# Two helices against a bacterial esterase: a case study in interface chemistry

The target is an esterase from bacteria, possibly one domain of a longer protein.

Target sequence: MGGNKWFGSVAHVYHHLQPEDEKRAAIFCQNYGEAGAIDFFGPKLGLPPAISGHQNYFLWGPGDWTGEVVLILDSSDDHERELFASVEDLGQVVSSPLAMPFERRNHIYLCRDLKISVQELWPRLKKWL

The binder is a 63-residue minibinder that meets it with two helices.

Starting binder sequence: SLEELAAELERAFLERMERFMELNREAARDPNPDEKIEEMKKTGRQMLDIAKALRELRAIIAA

A model of the two together, with the target as the first chain:
Amino acid sequence: MGGNKWFGSVAHVYHHLQPEDEKRAAIFCQNYGEAGAIDFFGPKLGLPPAISGHQNYFLWGPGDWTGEVVLILDSSDDHERELFASVEDLGQVVSSPLAMPFERRNHIYLCRDLKISVQELWPRLKKWL
Amino acid sequence: SLEELAAELERAFLERMERFMELNREAARDPNPDEKIEEMKKTGRQMLDIAKALRELRAIIAA
């Protein structure tokens, strides 16, 4: 019953991607709770599994994700522009109920063409979480 | 049964999500929220682990 508008907004953005992007896109969550919520509620909304720097996802996440397309929730695109050849701001979303008090990740960025390999990126993500 | 295990994991996930949101509300009003924030990080990891386990279990049930 939790009308979680955040999930609806993420699902809306994901399902309005161009078909070729939708097929390749992952959803990256820096917050463990948000990643968990995407994995818990997402299947009913047609969302792919979340990827994150959590060690368990390290063993599973890179297998299907090629680094070609990812949706990232963040406050700005500074890090994304360092890592990806293309970054598009798809707009603001309401704050998730799982955002920490200091987290302002209220934009969804469509990021394309990771500049390094997923294998090179993945160990760096573990340090962030 | 596997379905009973799945229902138990779903309940465990929702319980932790509620705990997380309670801690978040308390932290927002706490002048010294560090301990609550650390507990939220721990709870969030539990949520992710449970959600991952559920995805695997549901794949087994559907097979």

## The site

The target surface has three neighboring parts. At its center is a helical, largely nonpolar patch around G36, F40 and F41. In the starting model, the binder's E10, F13, L14, A51 and L54 all touched the target's F40, while R55 lay by D39 and P49. To one side runs the target loop from P97 to F102, which met the binder's F20, M21, N24, I37, M40 and M47. To the other side lie the target's Y32, H54, N56, Y57 and W60, near the binder's R45, L48, D49, K52 and E56.

Both the structures and the verdicts on affinity below were computed, not measured. Each variant was compared with the running best, which at the outset was the starting design.

## F13E and M40E

This variant placed glutamate at binder positions 13 and 40, and the pair was expected to reduce affinity greatly. F13 had packed against the target's G36, F40 and F41, and M40 against its M100. With both replaced, the model no longer settled on a dependable pose. A likely reason is that negative charge suits these nonpolar surfaces poorly. The two edits were not separated, and the starting design remained the running best.

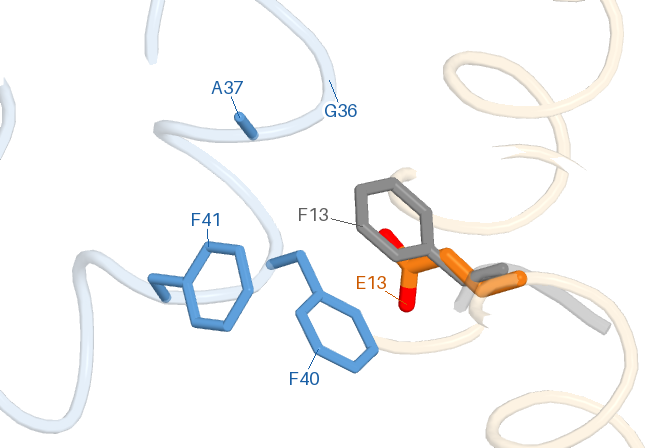
Binder edit F13E, laid onto the earlier pose, with target residues G36, A37, F40 and F41; old side chain gray, new one orange, target blue. Each close-up shows one of several predicted models, with close polar atoms joined by dashes; some don't hold up in repeat predictions, and the text doesn't count them.

## F20A and N24D

Here the binder's F20 became alanine and its N24 became aspartate. Together they were predicted to reduce affinity greatly. F20 had packed on the target's L98 and M100, and N24 had hydrogen-bonded to the backbone of A99. Neither contact could be placed reliably afterward. Alanine removes most of the nonpolar bulk and aspartate brings a charge, so either edit could have done harm. Neither was carried forward.

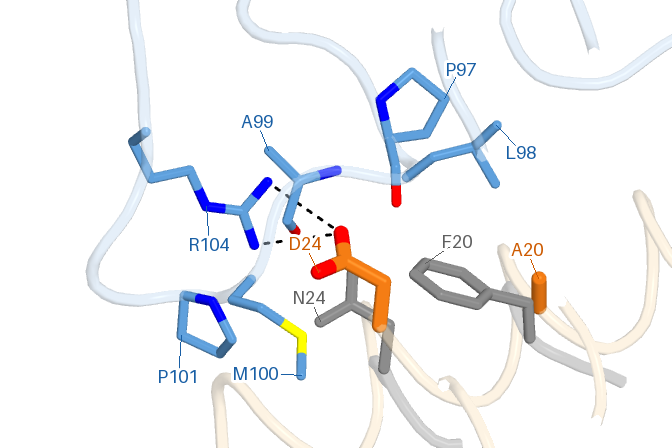
Binder edits F20A and N24D near target residues P97, L98, A99, M100, P101 and R104.

## D49G and K52E

The next variant changed two neighbors on the binder's second helix, D49 to glycine and K52 to glutamate. A large loss of affinity was predicted. D49 had hydrogen-bonded to the target's N56, and K52 had packed on its Y57; the new model gave no trustworthy placement for either. Glycine has no side chain with which to replace the hydrogen bond, and glutamate reverses the lysine's charge. Which mattered more is unknown, and the running best stood.

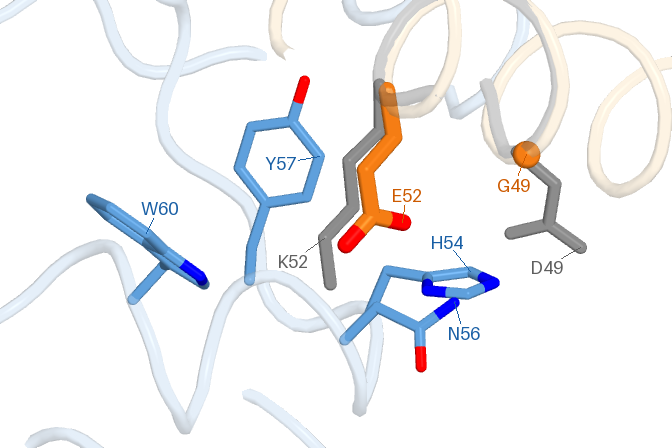
Binder edits D49G and K52E, laid onto the earlier pose, with target residues H54, N56, Y57 and W60.

## F20M and L48M

Methionine replaced both F20 and L48 of the binder, a pair expected to reduce affinity, though less drastically than the variants before it. F20 had touched the target's L98 and M100; L48 had nestled among Y32, A35, G36, H54 and Y57. The pose became uncertain. Both replacements are nonpolar, so polarity cannot be the explanation; losing the aromatic ring at 20 may have contributed. The starting design was kept.

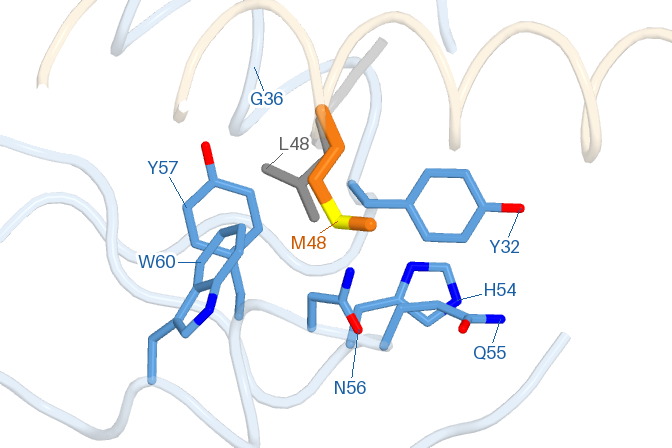
Binder edit L48M near target residues Y32, G36, H54, Q55, N56, Y57 and W60.

## A28V and R45V

Valine was introduced at binder positions 28 and 45, and the variant was expected to enhance affinity. A28 had made no steady contact, whereas V28 packed on the target's P101. R45 had packed on Y32 and H54; V45 kept only Y32. The added nonpolar contact at P101 may have helped, but the edits were not tested apart. Both were carried forward in a new running best.

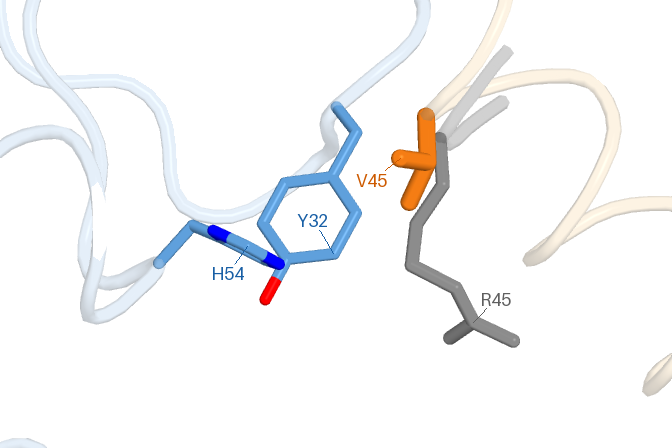
Binder edit R45V beside target residues Y32 and H54.

## F20I

Isoleucine at binder position 20, tested alone, was predicted to reduce affinity greatly. F20 had packed on the target's L98 and M100, and with I20 the model lost its confident pose. Since isoleucine is also nonpolar, the missing aromatic ring is the likelier culprit. F20 stayed.

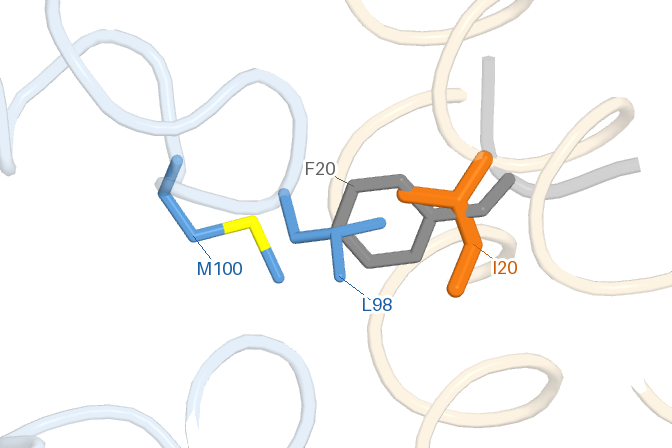
Binder edit F20I beside target residues L98 and M100.

## E10I and V28I

With isoleucine at both binder positions 10 and 28, affinity was expected to fall. The contacts hardly showed why: residue 10 still packed on the target's F40, residue 28 still packed on P101, and the binder's K52 even gained contact with W60. The modelled contacts therefore leave the decline unexplained, and it cannot be assigned to either edit. E10 and V28 were retained.

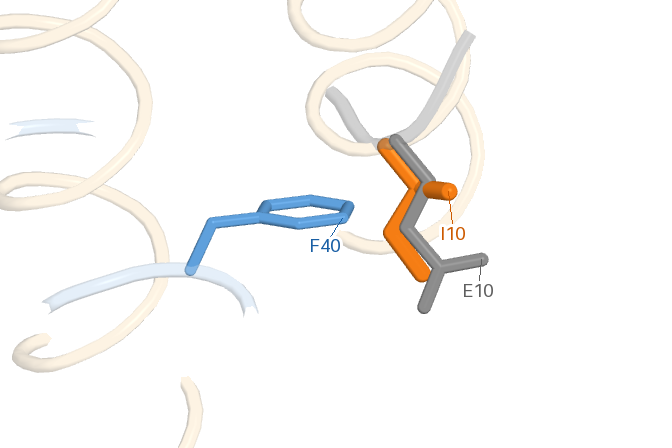
Binder edit E10I beside target residue F40.

## E10A

Alanine at binder position 10, a single edit, was expected to reduce affinity greatly. Like E10, A10 remained against the target's F40, and elsewhere the binder's M40 gained P101 and K52 gained W60. Alanine gives up glutamate's length and charge, which may matter here, but the listed contacts do not account for so large a drop. The running best was unchanged.

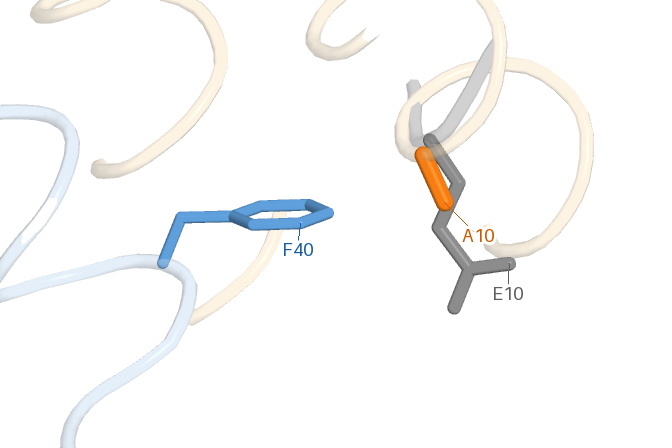
Binder edit E10A beside target residue F40.

## M40L

Leucine in place of the binder's M40 was predicted to reduce affinity. Both side chains packed on the target's M100, and the binder's F13 picked up a contact with A37. The edit preserved nonpolar character, so the difference may lie in side-chain shape, although the contacts themselves do not reveal it. M40 was kept.

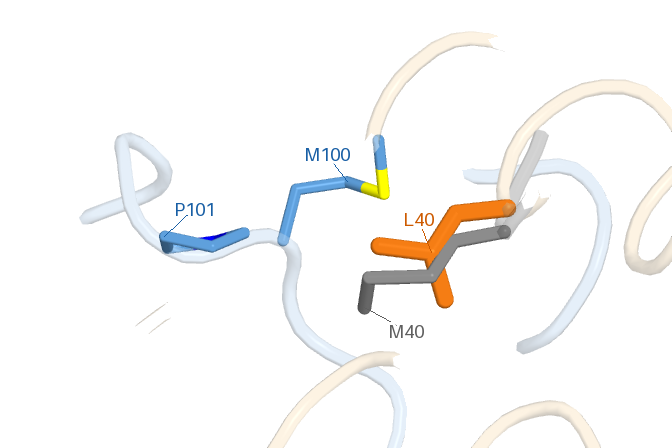
Binder edit M40L beside target residues M100 and P101.

## R55E

Turning the binder's R55 into glutamate was expected to reduce affinity. The arginine had packed on the target's P49, close to D39. Glutamate instead brought a negative charge near that aspartate, and the probable cause is repulsion between the two. A new contact between the binder's M17 and the target's L98 did not make up for it. R55 stayed in the running best.

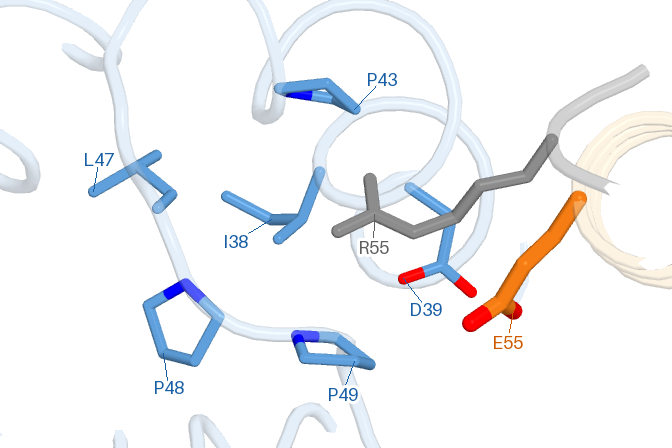
Binder edit R55E near target residues I38, D39, P43, L47, P48 and P49.

## F20Y

Tyrosine at binder position 20 was expected to enhance affinity. It kept the packing of F20 on the target's L98 and M100 and added hydrogen bonds to N31 and to the backbone of L98. Keeping the ring while gaining a polar hydroxyl plausibly explains the improvement. Nearby, the binder's M21 shifted from P97 to L98, and L48 lost Y32. Y20 entered the running best.

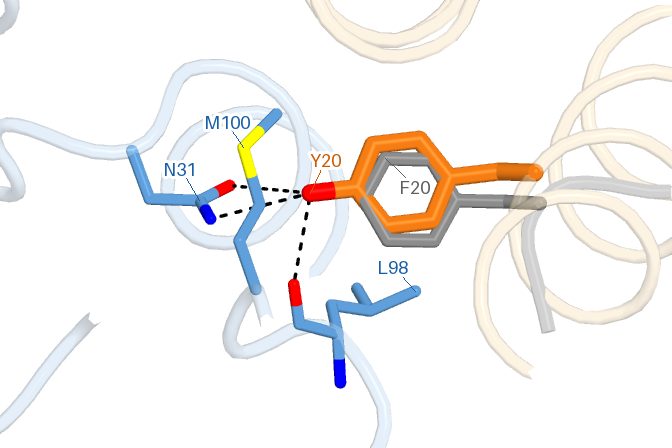
Binder edit F20Y beside target residues N31, L98 and M100.

## M21L and V45M

This variant combined leucine at binder position 21 with methionine at 45, and a further gain in affinity was predicted. M21 had packed on the target's L98; L21 reached both P97 and L98. Residue 45 touched Y32 and H54 before and after. The binder's N24 also gained a hydrogen bond to the backbone of P97, and L48 gained H54. Broader nonpolar contact by L21 may have contributed, but the pair alone could not show it. Both edits were carried forward.

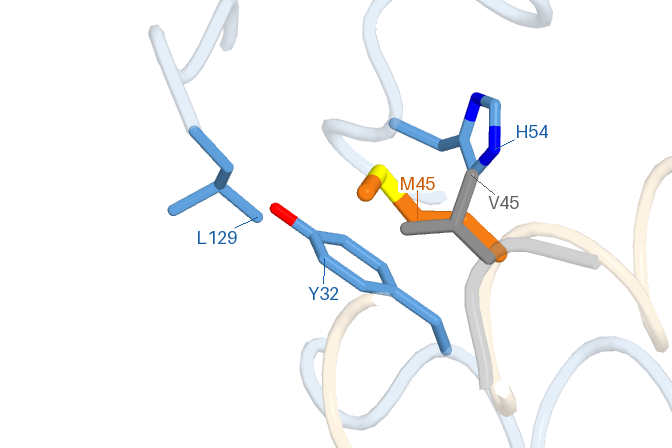
Binder edit V45M near target residues Y32, H54 and L129.

## M45V

Returning binder position 45 to valine was expected to leave affinity about the same. V45 packed on the target's Y32 and H54, just as M45 had. The binder's M17 gained a contact with M1, while L48 lost H54. Either nonpolar side chain seems to serve here, which suggests that M21L supplied more of the preceding gain than V45M did. With no clear advantage, the edit was not adopted.

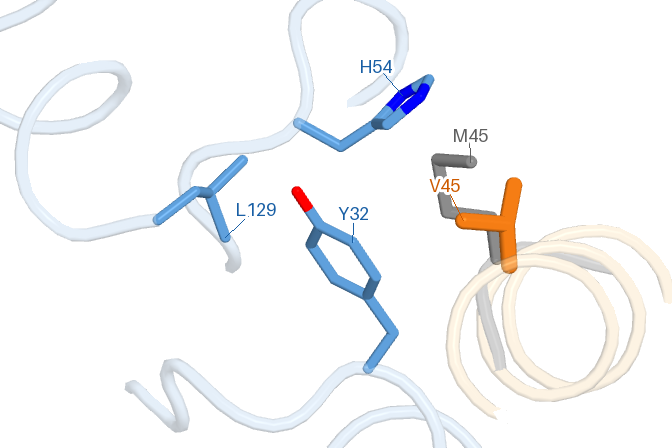
Binder edit M45V near target residues Y32, H54 and L129.

## V28T and E56K

Threonine at binder position 28 and lysine at 56 were together predicted to make little difference to affinity. V28 had packed on the target's P101, which T28 only grazed. E56 had made no steady contact, while K56 packed on W60. A small loss at one end may have offset a small gain at the other, but the edits were not isolated. The running best kept V28 and E56.

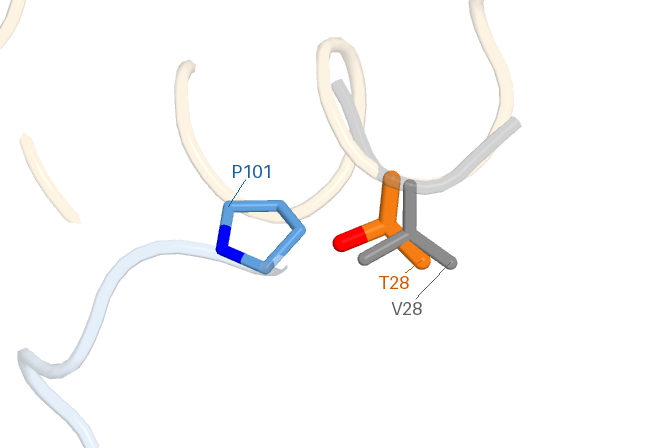
Binder edit V28T beside target residue P101.

## N24M

Methionine in place of the binder's N24 was expected to reduce affinity greatly. N24 had hydrogen-bonded to the backbone of the target's P97 and A99. Methionine's side chain is nonpolar and cannot replace those bonds in kind, a likely reason that the model found no dependable pose. N24 was retained.

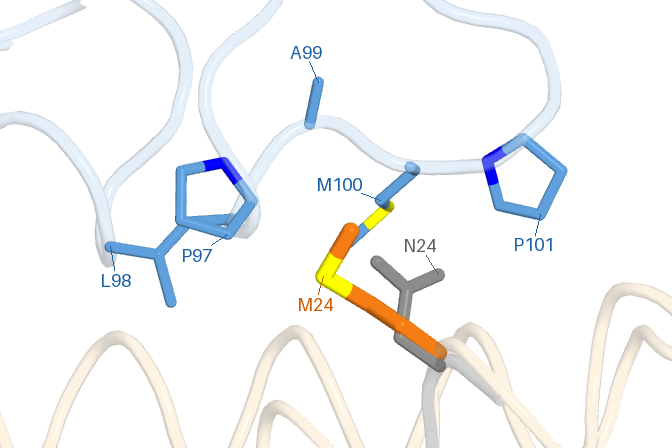
Binder edit N24M, laid onto the earlier pose, with target residues P97, L98, A99, M100 and P101.

## M45R and K52L

Arginine at binder position 45, paired with leucine at 52, was expected to reduce affinity. M45 had packed on the target's Y32 and H54; R45 met Y32 and Q55. K52 had lain against the aromatic Y57 and W60, whereas L52 made only marginal contact with D39 and N56. Losing the lysine's contact with the two rings may have hurt, though the shared variant cannot prove it. Neither edit was adopted.

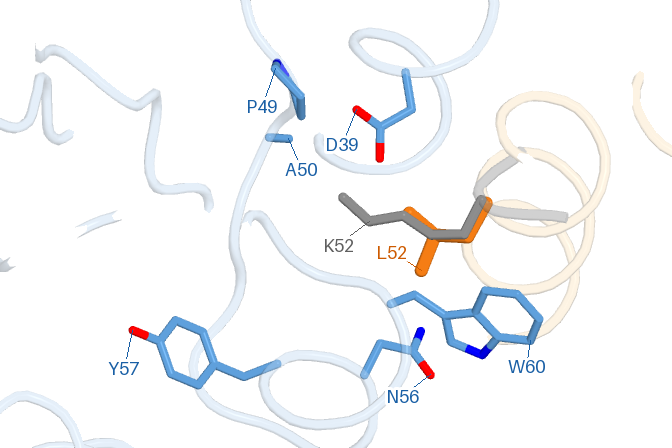
Binder edit K52L near target residues D39, P49, A50, N56, Y57 and W60.

## L48F

Phenylalanine at binder position 48 was predicted to leave affinity nearly unchanged. L48 had packed on the target's A35, G36 and H54. F48 kept the first two, gave up H54, and reached A50, I51, S52 and Q55. The larger nonpolar ring apparently exchanged one set of contacts for another without net benefit. L48 stayed.

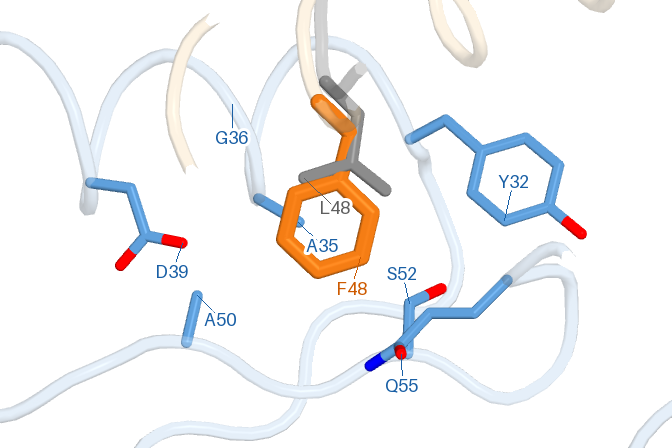
Binder edit L48F near target residues Y32, A35, G36, D39, A50, S52 and Q55.

## The overall best

The best design was the one carrying F20Y, M21L, A28V and R45M relative to the start. Its affinity was predicted to be far higher than the starting design's, and its modelled interface was confident.

Final binder sequence: SLEELAAELERAFLERMERYLELNREAVRDPNPDEKIEEMKKTGMQMLDIAKALRELRAIIAA

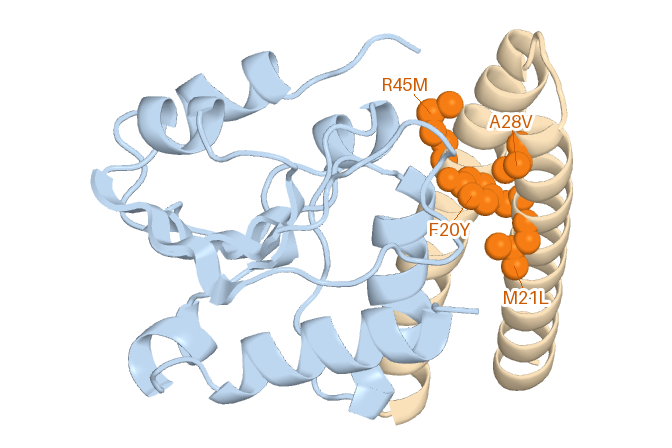
The whole final complex, target pale blue and binder pale orange, with the side chains that differ from the start shown as orange spheres.

## What this target wants from a binder

The predictions favored a nonpolar core with a few well-placed polar groups. Against the target's 97–102 loop, binder position 20 carried the clearest lesson: tyrosine surpassed phenylalanine, while isoleucine alone, and alanine or methionine in company, fared worse. An aromatic ring with a hydroxyl is the favored choice. Position 24 wants asparagine, which can hydrogen-bond to the loop's backbone; methionine was strongly disfavored, and aspartate failed alongside another edit. Leucine at 21 and valine at 28 look favorable, with less certainty because each arrived in a pair. Methionine suits 40, where even leucine was predicted to be weaker.

Around the target's F40, the binder's F13 is best left nonpolar, though its glutamate edit was never tested alone. E10 should stay, even though the contacts do not explain why. R55 needs its positive charge near the target's D39, and a negative charge there should be avoided.

Beside the target's Y32 and H54, valine and methionine were nearly interchangeable at binder position 45; arginine appeared only on the losing side of paired comparisons. Position 48 accepted leucine or phenylalanine. Lysine at 52, against Y57 and W60, and aspartate at 49 are prudent to keep, but their separate contributions remain unresolved.